# An antibody Fv against a stress-response A/B barrel protein

The starting design was an antibody Fv set against a largely helical face of a stress-response A/B barrel domain-containing protein from a Nitrospirota bacterium. Every structure and binding outcome described here was computed, not measured.

Target sequence: MIRHIVLFKLKPNITKQEVEGLTKGLNGLKESIKQVRALTVEMDVGGTPSSCDLALDALFDNMADVKTYSESPAHIEIVKMVERLCESRMKIDYQIKDASL

Starting design: VH: DVQLQESGPSLVKPSQTLSLTCSVTGDSISTKSWSWIRKFPGNRLEYMGYVSYEGYTVYNPSLKSRISITRDTSKNQYYLDLNSVTTEDTATYYCANNALEYWGQGTLVTVSA VL: DIVLTQSPATLSVTPGNSVSLSCRASQSVDNALHWYQQKSHESPRLLIKFTTSLESGIPSRFSGSGSGTDFTLSINSVETEDFGMYFCQQSSGMQDTFGGGTKLEIK

The predicted pose of the binder on its target:
């Protein structure tokens, strides 16, 4: 299985309503895209200079499913929002043997 | 600071391919998605499409299979190719990030016999 | 396609007065409506994102309001540097679209 993690840094002066819209949109990908086995979006609680602002943690069967997810209309729409509200993002995709929930 | 600059021909003959380059400085093109937009005579803006940060493309259906957007991350450039142009493709062409926050200066391309 | 209709096409104003520019969408775009200024011989400049959020570096005399299908850009006490074209743009669908523009000119 593949674990897909994305770390986001928000732009300065982003409103609470904008953050809520972004997190709602990202969480909605689980319902919109069947290849997503699990997906969570969580805000950072550390608040240090090296901290990001939020993380997406998702699970897929394989890298082909990650590609299908990335090209889905729902994902394309949310990426537009991400690029308007986030200063940066970093991602990693890695192999795991078994997903324990 | 992110800066974008279009380059390419200012005159193209009908039926030829219009080819433009966008050079990006101040950011790596591999971390963002990048768009082409055009402005027709009469101030009508049209979103043409983009290449995503992952390398896939999304195109305006009105341009069908005539459009191609590609990138070269080693040069920090991305490209527009528009095939089989007509005089109706005469416009000012802009490159921009997909959030449409940073725009190039624009380049006028005239399609004329 | 989502059609954005801007009105009026031209708006004449004396500097110091306030104005409102209208953008109407053919279907709901939620809050995914953005405003741009374009002066002669310049590229478009983002003013407001997501209906109400003022872009960094944009004067506070600019503000946005509305929701769904009806949106307004307001300029409180217009300055001479504000004259030019104003466009709305939506990012709700697969294909972004622009309004036809409103020209703001000196009265």
């Amino acid at each position: 299985m593949i674990r897909h993690i994305v770390l986001f840094k928000l732009k300065p002066n982003i409103t609470k309503q904008e953050v809520e819209g972004l997190t709602k949109g990202l969480n909605g990908l689980k319902e919109s895209i069947k290849q997503v086995r699990a997906l969570t979006v969580e805000m950072d609680v550390g608040g240090t200079p090296s901290s990001c602002d939020l993380a997406l943690d998702a699970l897929f069967d394989n890298m082909a499913d990650v590609k299908t997810y990335s090209e889905s209309p729902a994902h394309i729409e949310i990426v537009k929002m991400v690029e308007r509200l986030c200063e940066s993002r970093m991602k990693i995709d890695y192999q795991i043997k078994d997903a324990s929930l | 600071d992110v800066q974008l600059q279009e380059s390419g021909p200012s005159l193209v003959k009908p039926s030829q391919t219009l080819s433009l380059t966008c050079s990006v400085t101040g950011d790596s093109i591999s971390t963002k998605s990048w768009s082409w937009i055009r402005k027709f005579p009469g101030n009508r803006l049209e979103y043409m499409g983009y290449v995503s940060y992952e390398g896939y493309t999304v195109y305006n259906p009105s341009l069908k299979s005539r459009i191609s957007i590609t990138r070269d991350t080693s040069k920090n450039q991305y490209y527009l190719d528009l095939n089989s142009v007509t005089t109706e493709d005469t416009a000012t062409y802009y490159c921009a990030n997909n959030a449409l926050e940073y725009w190039g200066q624009g380049t006028l391309v005239t399609v004329s016999a | 396609d989502i059609v954005l209709t801007q009105s009026p096409a031209t708006l004449s104003v004396t500097p110091g007065n306030s104005v409102s520019l209208s953008c109407r969408a053919s279907q709901s775009v939620d809050n995914a409506l953005h405003w741009y200024q374009q002066k002669s011989h310049e590229s478009p400049r983002l003013l407001i994102k997501f209906t109400t959020s003022l872009e960094s570096g944009i004067p506070s005399r600019f503000s946005g309001s509305g929701s769904g299908t009806d949106f307004t850009l307001s300029i409180n006490s217009v300055e001479t540097e504000d004259f030019g074209m104003y466009f709305c743009q939506q990012s709700s669908g697969m294909q972004d679209t622009f309004g036809g523009g409103t020209k703001l000119e000196i009265k």

Binder residues carry the prefix H: (heavy chain) or L: (light chain), and target residues carry none. Numbering is sequential along each chain rather than by an antibody convention.

The target helix bearing Lys80, Glu83 and Arg84 lay between the two binder chains. The heavy chain met Glu83 and reached Arg89 and Lys91 on a neighbouring strand, while light-chain side chains engaged Lys80 and Arg84. Each mutant was made from, and compared with, the best design so far, called the incumbent.

## 1. H:p.Tyr56Phe

H:Tyr56, in CDR-H2, hydrogen-bonded to the backbone of Ser70 and rested against Glu71 and Ile76. The model estimated that replacing it with phenylalanine boosted binding, and this mutant became the incumbent.

The new ring lay against all of these residues without the hydrogen bond. The hydroxyl probably did not repay the cost of shedding its water.

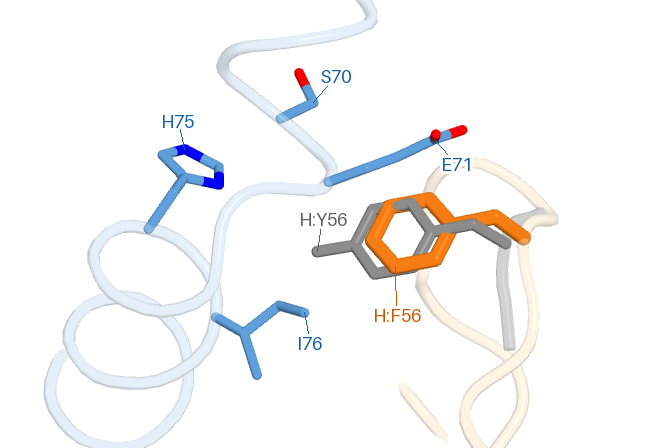
H:p.Tyr56Phe beside Ser70, Glu71, His75 and Ile76, with the old side chain gray, the new one orange and target residues blue. Here and below, any dashes link polar atoms that lie close in one sampled model; the discussion ignores those that don't recur across predictions.

## 2. L:p.Ser92Lys

L:Ser92, in CDR-L3, only grazed Glu77. In the prediction, lysine here seemed to help binding, and the substitution was carried forward.

L:Lys92 lay along Glu77 and formed a salt bridge with it. Its length and positive charge apparently recruited an acid that serine had left almost unused.

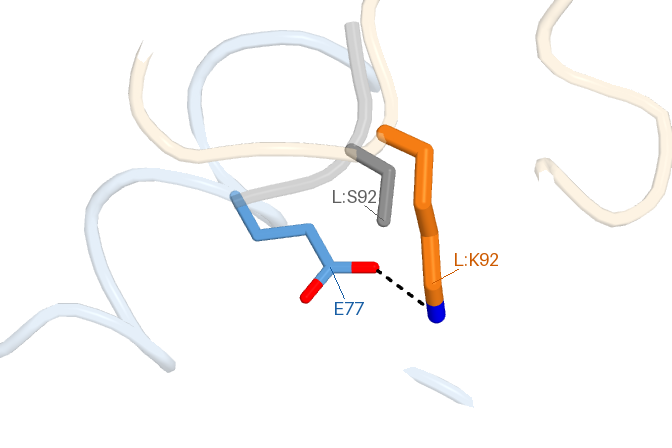
L:p.Ser92Lys beside Glu77.

## 3. L:p.Asp96Trp

L:Asp96, also in CDR-L3, formed a salt bridge with Lys80. Judging by the model, tryptophan probably impaired binding severely, so the incumbent stood.

The mutant could not be placed reliably on the target, leaving its contacts unknown. Lost charge, added bulk or both could have been responsible.

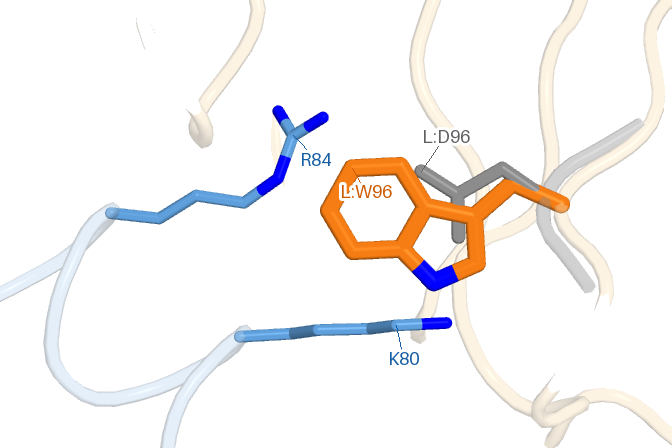
L:p.Asp96Trp, overlaid on the earlier design's pose, with Lys80 and Arg84.

## 4. H:p.Glu54Gly

H:Glu54, in CDR-H2, hydrogen-bonded to Ser70 and made a salt bridge with Lys91. When glycine was introduced here, predicted binding declined, and the mutant was set aside.

H:Gly54 made no lasting contact with the target. The glutamate had linked a helix and a strand, and losing that link was the likely cost.

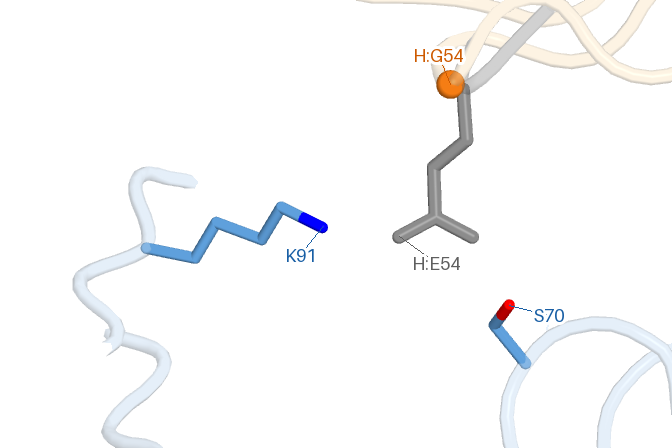
H:p.Glu54Gly with Ser70 and Lys91.

## 5. H:p.Glu54Tyr

The same glutamate, partner to Ser70 and Lys91, was next replaced with tyrosine. The model estimated that this greatly diminished binding, and H:Glu54 stayed.

No trustworthy binding arrangement emerged. Both glycine and tyrosine removed the charge, so the larger penalty here suggested that the ring was also hard to accommodate.

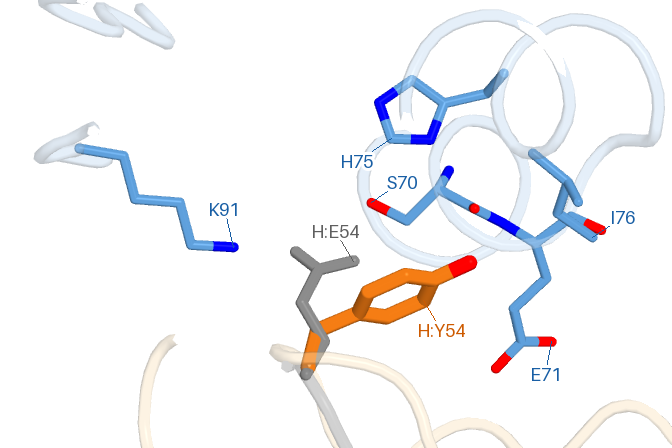
H:p.Glu54Tyr, overlaid on the earlier design's pose, with Ser70, Glu71, His75, Ile76 and Lys91.

## 6. H:p.Ser33Thr and H:p.Ala99Gly

H:Ser33, in CDR-H1, hydrogen-bonded to Glu83 through its side chain and backbone. H:Ala99, in CDR-H3, touched Arg84 and hydrogen-bonded to it through the backbone. Modelled together, the substitutions seemed to hurt binding, and neither was kept.

H:Thr33 preserved serine's bonds and H:Asn98 gained contact with Glu83, but H:Gly99 scarcely reached Arg84. A looser hold on that arginine was a plausible cause, although neither substitution was tested alone.

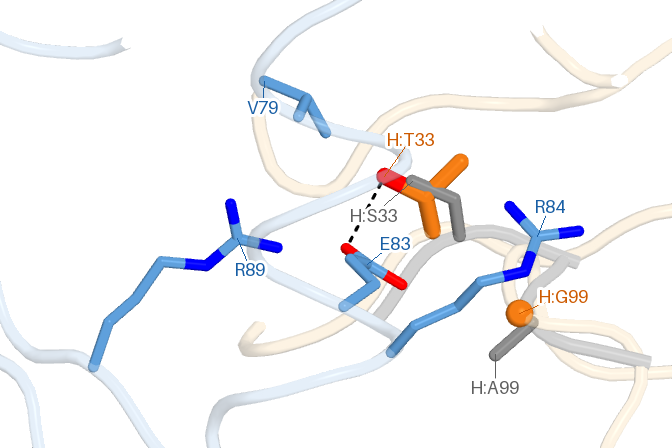
H:p.Ser33Thr and H:p.Ala99Gly with Val79, Glu83, Arg84 and Arg89.

## 7. H:p.Asn98Leu and H:p.Glu101Asp

In CDR-H3, H:Asn98 lightly brushed Lys80, Glu83 and Arg84, while H:Glu101 formed a salt bridge with Lys11 on a target loop. By the model's estimate, the pair probably improved binding, and the double mutant became the incumbent.

H:Leu98 settled against Lys80 and Glu83, and H:Asp101 retained the salt bridge. Charged side chains have nonpolar stems that leucine can cover, which may explain the gain, but the shorter acid could also have contributed.

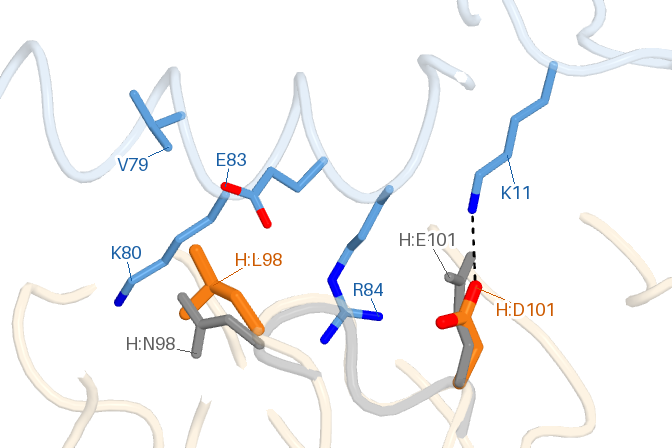
H:p.Asn98Leu and H:p.Glu101Asp with Lys11, Val79, Lys80, Glu83 and Arg84.

## 8. L:p.Asp96Tyr

Tyrosine replaced L:Asp96, the salt-bridge partner of Lys80. With this substitution in the incumbent, predicted binding fell steeply, and the aspartate was retained.

L:Tyr96 leaned against Lys80, and an unfavourable approach between L:Asp30 and Glu77 disappeared. Neither change appeared to compensate for leaving the lysine without its countercharge.

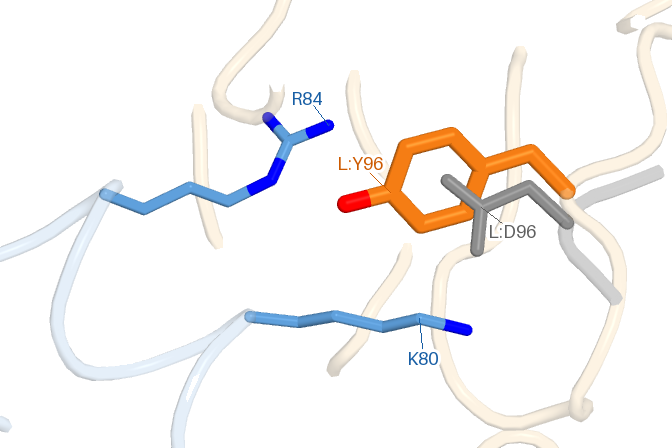
L:p.Asp96Tyr with Lys80 and Arg84.

## 9. L:p.Phe50Lys and L:p.Ser91Glu

L:Phe50, in CDR-L2, covered Met81, Arg84 and Leu85, whereas L:Ser91, in CDR-L3, only skimmed Lys80 and Arg84. The model estimated that the pair sharply diminished binding, and the incumbent was unchanged.

L:Glu91 formed salt bridges with Lys80 and Arg84, but L:Lys50 found no stable partner. The hydrogen bonds from L:Ser53 to Glu18 and from L:Gln89 to Arg84 also vanished. Uncovering the hydrophobic patch may have outweighed the new ion pairs, though the two substitutions could not be judged separately.

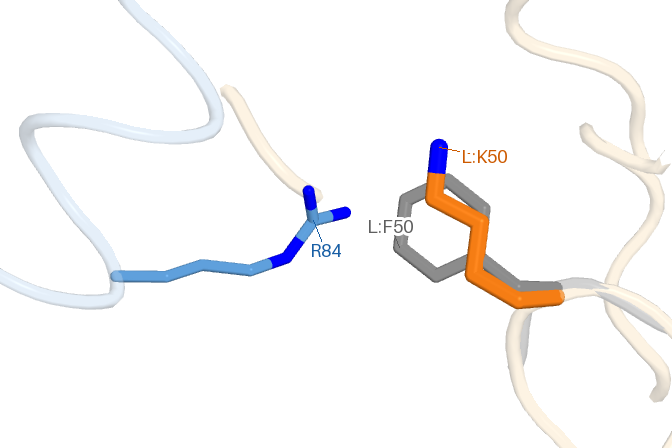
L:p.Phe50Lys beside Arg84, with the old binder overlaid on the new pose.

## 10. L:p.Asp96Gln

Glutamine, polar but neutral, took the place of L:Asp96 opposite Lys80. In the calculation it seemed to hurt binding badly, and it was not adopted.

L:Gln96 hardly met Lys80, and relieving the repulsion between L:Asp30 and Glu77 again brought no rescue. Aromatic bulk therefore could not explain every loss at this position. All three replacements lacked the negative charge, the likeliest common cause.

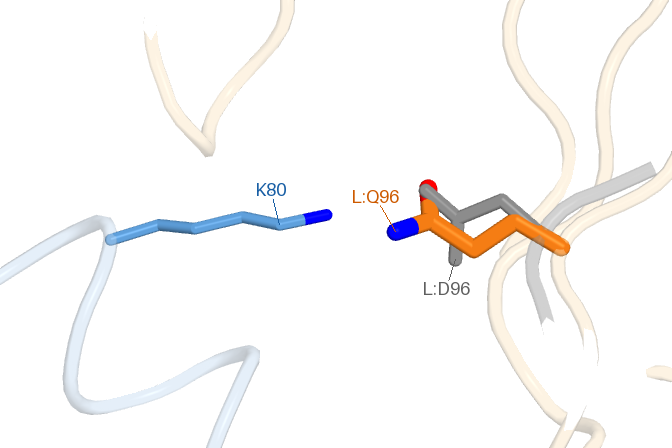
L:p.Asp96Gln beside Lys80, with the old binder overlaid on the new pose.

## 11. H:p.Ala99Tyr and L:p.Gln95Tyr

H:Ala99 sat against Arg84 and bonded to it through the backbone, while L:Gln95, in CDR-L3, had only marginal contact with Lys80. According to the model, the two tyrosines probably impaired binding greatly, and both were discarded.

H:Tyr99 contacted Lys80 and Arg84 without the backbone bond, and L:Tyr95 did not engage the target consistently. H:Lys32 traded its bond to the Glu87 backbone for contact with Glu83, H:Phe56 left Ser70, and H:Leu98 left Glu83. These scattered changes suggested that one or both rings had displaced the interface.

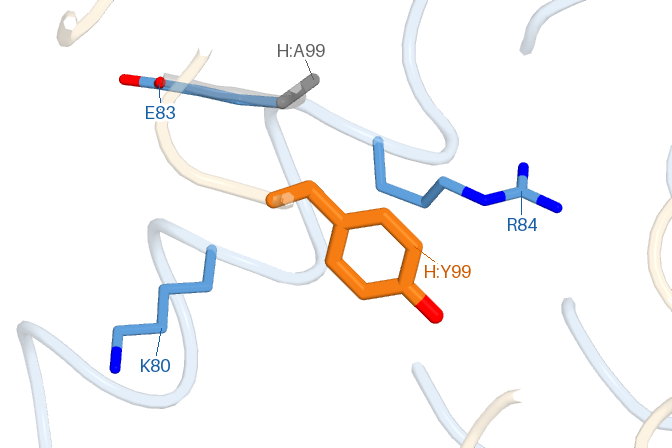
H:p.Ala99Tyr with Lys80, Glu83 and Arg84.

## 12. H:p.Glu54Asn and H:p.Asp101Arg

H:Glu54 linked Ser70 and Lys91, and H:Asp101 paired with Lys11. When both substitutions entered the incumbent, predicted binding declined, so the two acids remained.

H:Asn54 kept only a hydrogen bond to Lys91, and H:Arg101 made no persistent target contact. Each lysine had lost its acidic partner, and either loss could have accounted for the decline.

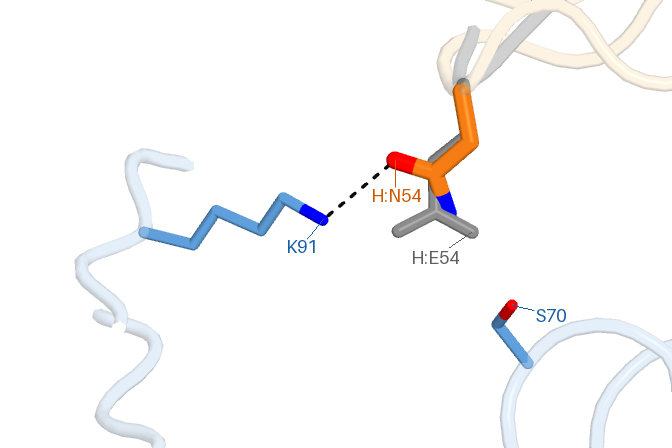
H:p.Glu54Asn with Ser70 and Lys91.

## 13. H:p.Lys32His and H:p.Phe56Asn

H:Lys32, in CDR-H1, hydrogen-bonded to the backbone of Glu87, and H:Phe56 lay across Ser70, Glu71 and Ile76. The model estimated that this pair markedly diminished binding, and the incumbent held.

H:His32 bonded to Glu83 instead, while H:Asn56 merely brushed Lys67 and Ser70. Nearby, H:Thr31 lost its backbone bond to Arg89, H:Tyr53 left Val79, and H:Glu54 lost its bond to Ser70 while leaning more on Lys91. Removing the ring may have loosened this edge of the interface, but the histidine could have shared responsibility.

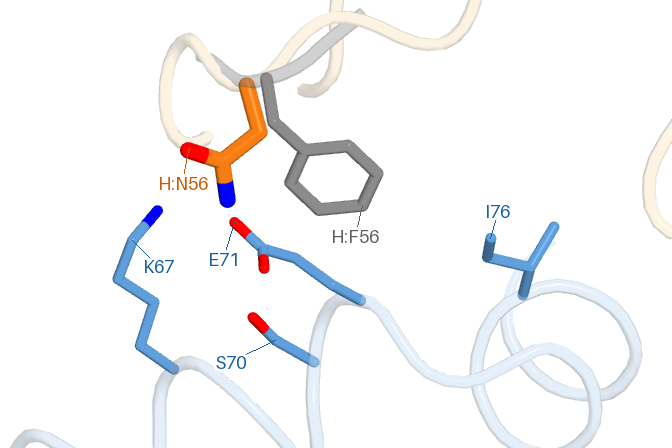
H:p.Phe56Asn with Lys67, Ser70, Glu71 and Ile76.

## 14. H:p.Leu98Tyr

H:Leu98 nestled against Lys80 and Glu83. As modelled, tyrosine seemed to hurt binding severely, and leucine was kept.

H:Tyr98 retained those contacts, reached Val79 and hydrogen-bonded to the backbone of Ile76. H:Ala99 also gained contact with Glu83, and L:Tyr36 bonded to Arg84. The contacts did not explain the loss, though strain from fitting a large ring was one possibility.

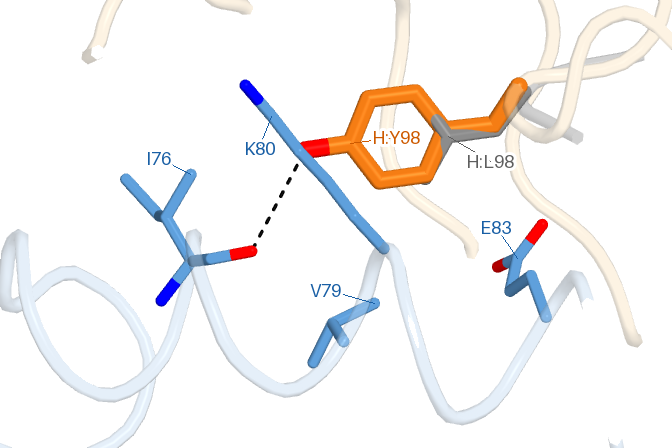
H:p.Leu98Tyr with Ile76, Val79, Lys80 and Glu83.

## 15. H:p.Leu98Met

Methionine replaced the same leucine beside Lys80 and Glu83. On the computed evidence, it probably impaired binding, though less than tyrosine had, and the incumbent remained.

H:Met98 added contact with Val79, and H:Ala99 and L:Tyr36 made the same gains as with tyrosine. Again, wider contact left the decline unexplained. Leucine's compact, branched shape may simply have fitted better than either longer side chain.

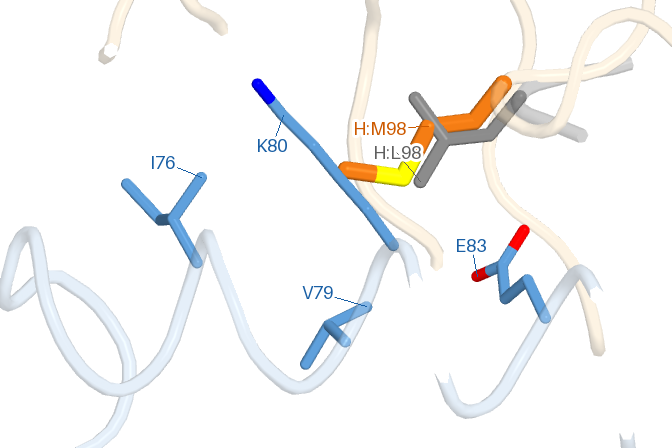
H:p.Leu98Met with Ile76, Val79, Lys80 and Glu83.

## What the target wanted from a binder

The best design came from mutant 7 and carried H:p.Tyr56Phe, H:p.Asn98Leu, H:p.Glu101Asp and L:p.Ser92Lys. Its interface was modelled with confidence, and its predicted binding was far better than that of the starting design.

Final design: VH: DVQLQESGPSLVKPSQTLSLTCSVTGDSISTKSWSWIRKFPGNRLEYMGYVSYEGFTVYNPSLKSRISITRDTSKNQYYLDLNSVTTEDTATYYCANLALDYWGQGTLVTVSA VL: DIVLTQSPATLSVTPGNSVSLSCRASQSVDNALHWYQQKSHESPRLLIKFTTSLESGIPSRFSGSGSGTDFTLSINSVETEDFGMYFCQQSKGMQDTFGGGTKLEIK

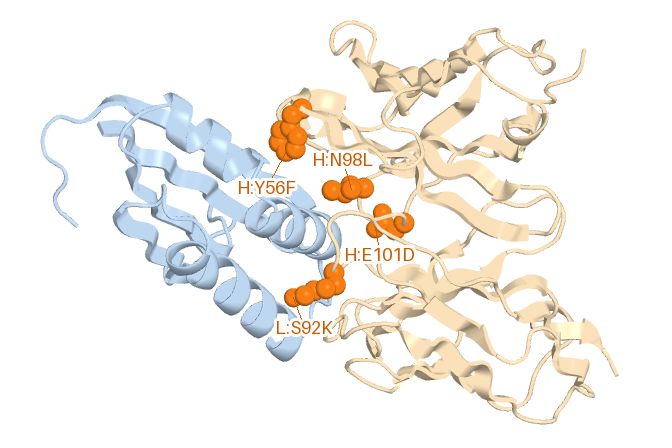
The final complex, with the target pale blue, the binder pale orange and side chains that differ from the start shown as orange spheres.

The predictions favoured complementary charges, above all L:Asp96 opposite Lys80, along with H:Glu54 opposite Lys91 and L:Lys92 opposite Glu77. An acid at H:101 also appeared to suit Lys11, although that position was never changed alone.

Among these charges, the models preferred well-fitted nonpolar side chains: phenylalanine at H:56 against Ile76, and leucine at H:98 against Lys80 and Glu83. With less certainty, because the evidence came from double mutants, they favoured keeping L:Phe50 over Met81 and Leu85 and the small H:Ala99 beside Arg84.

The predictions argued against removing the acids that faced target lysines and against placing large rings at H:54, H:98 or L:96. Extra contacts alone did not ensure better predicted binding, which appeared to depend on matching both charge and shape.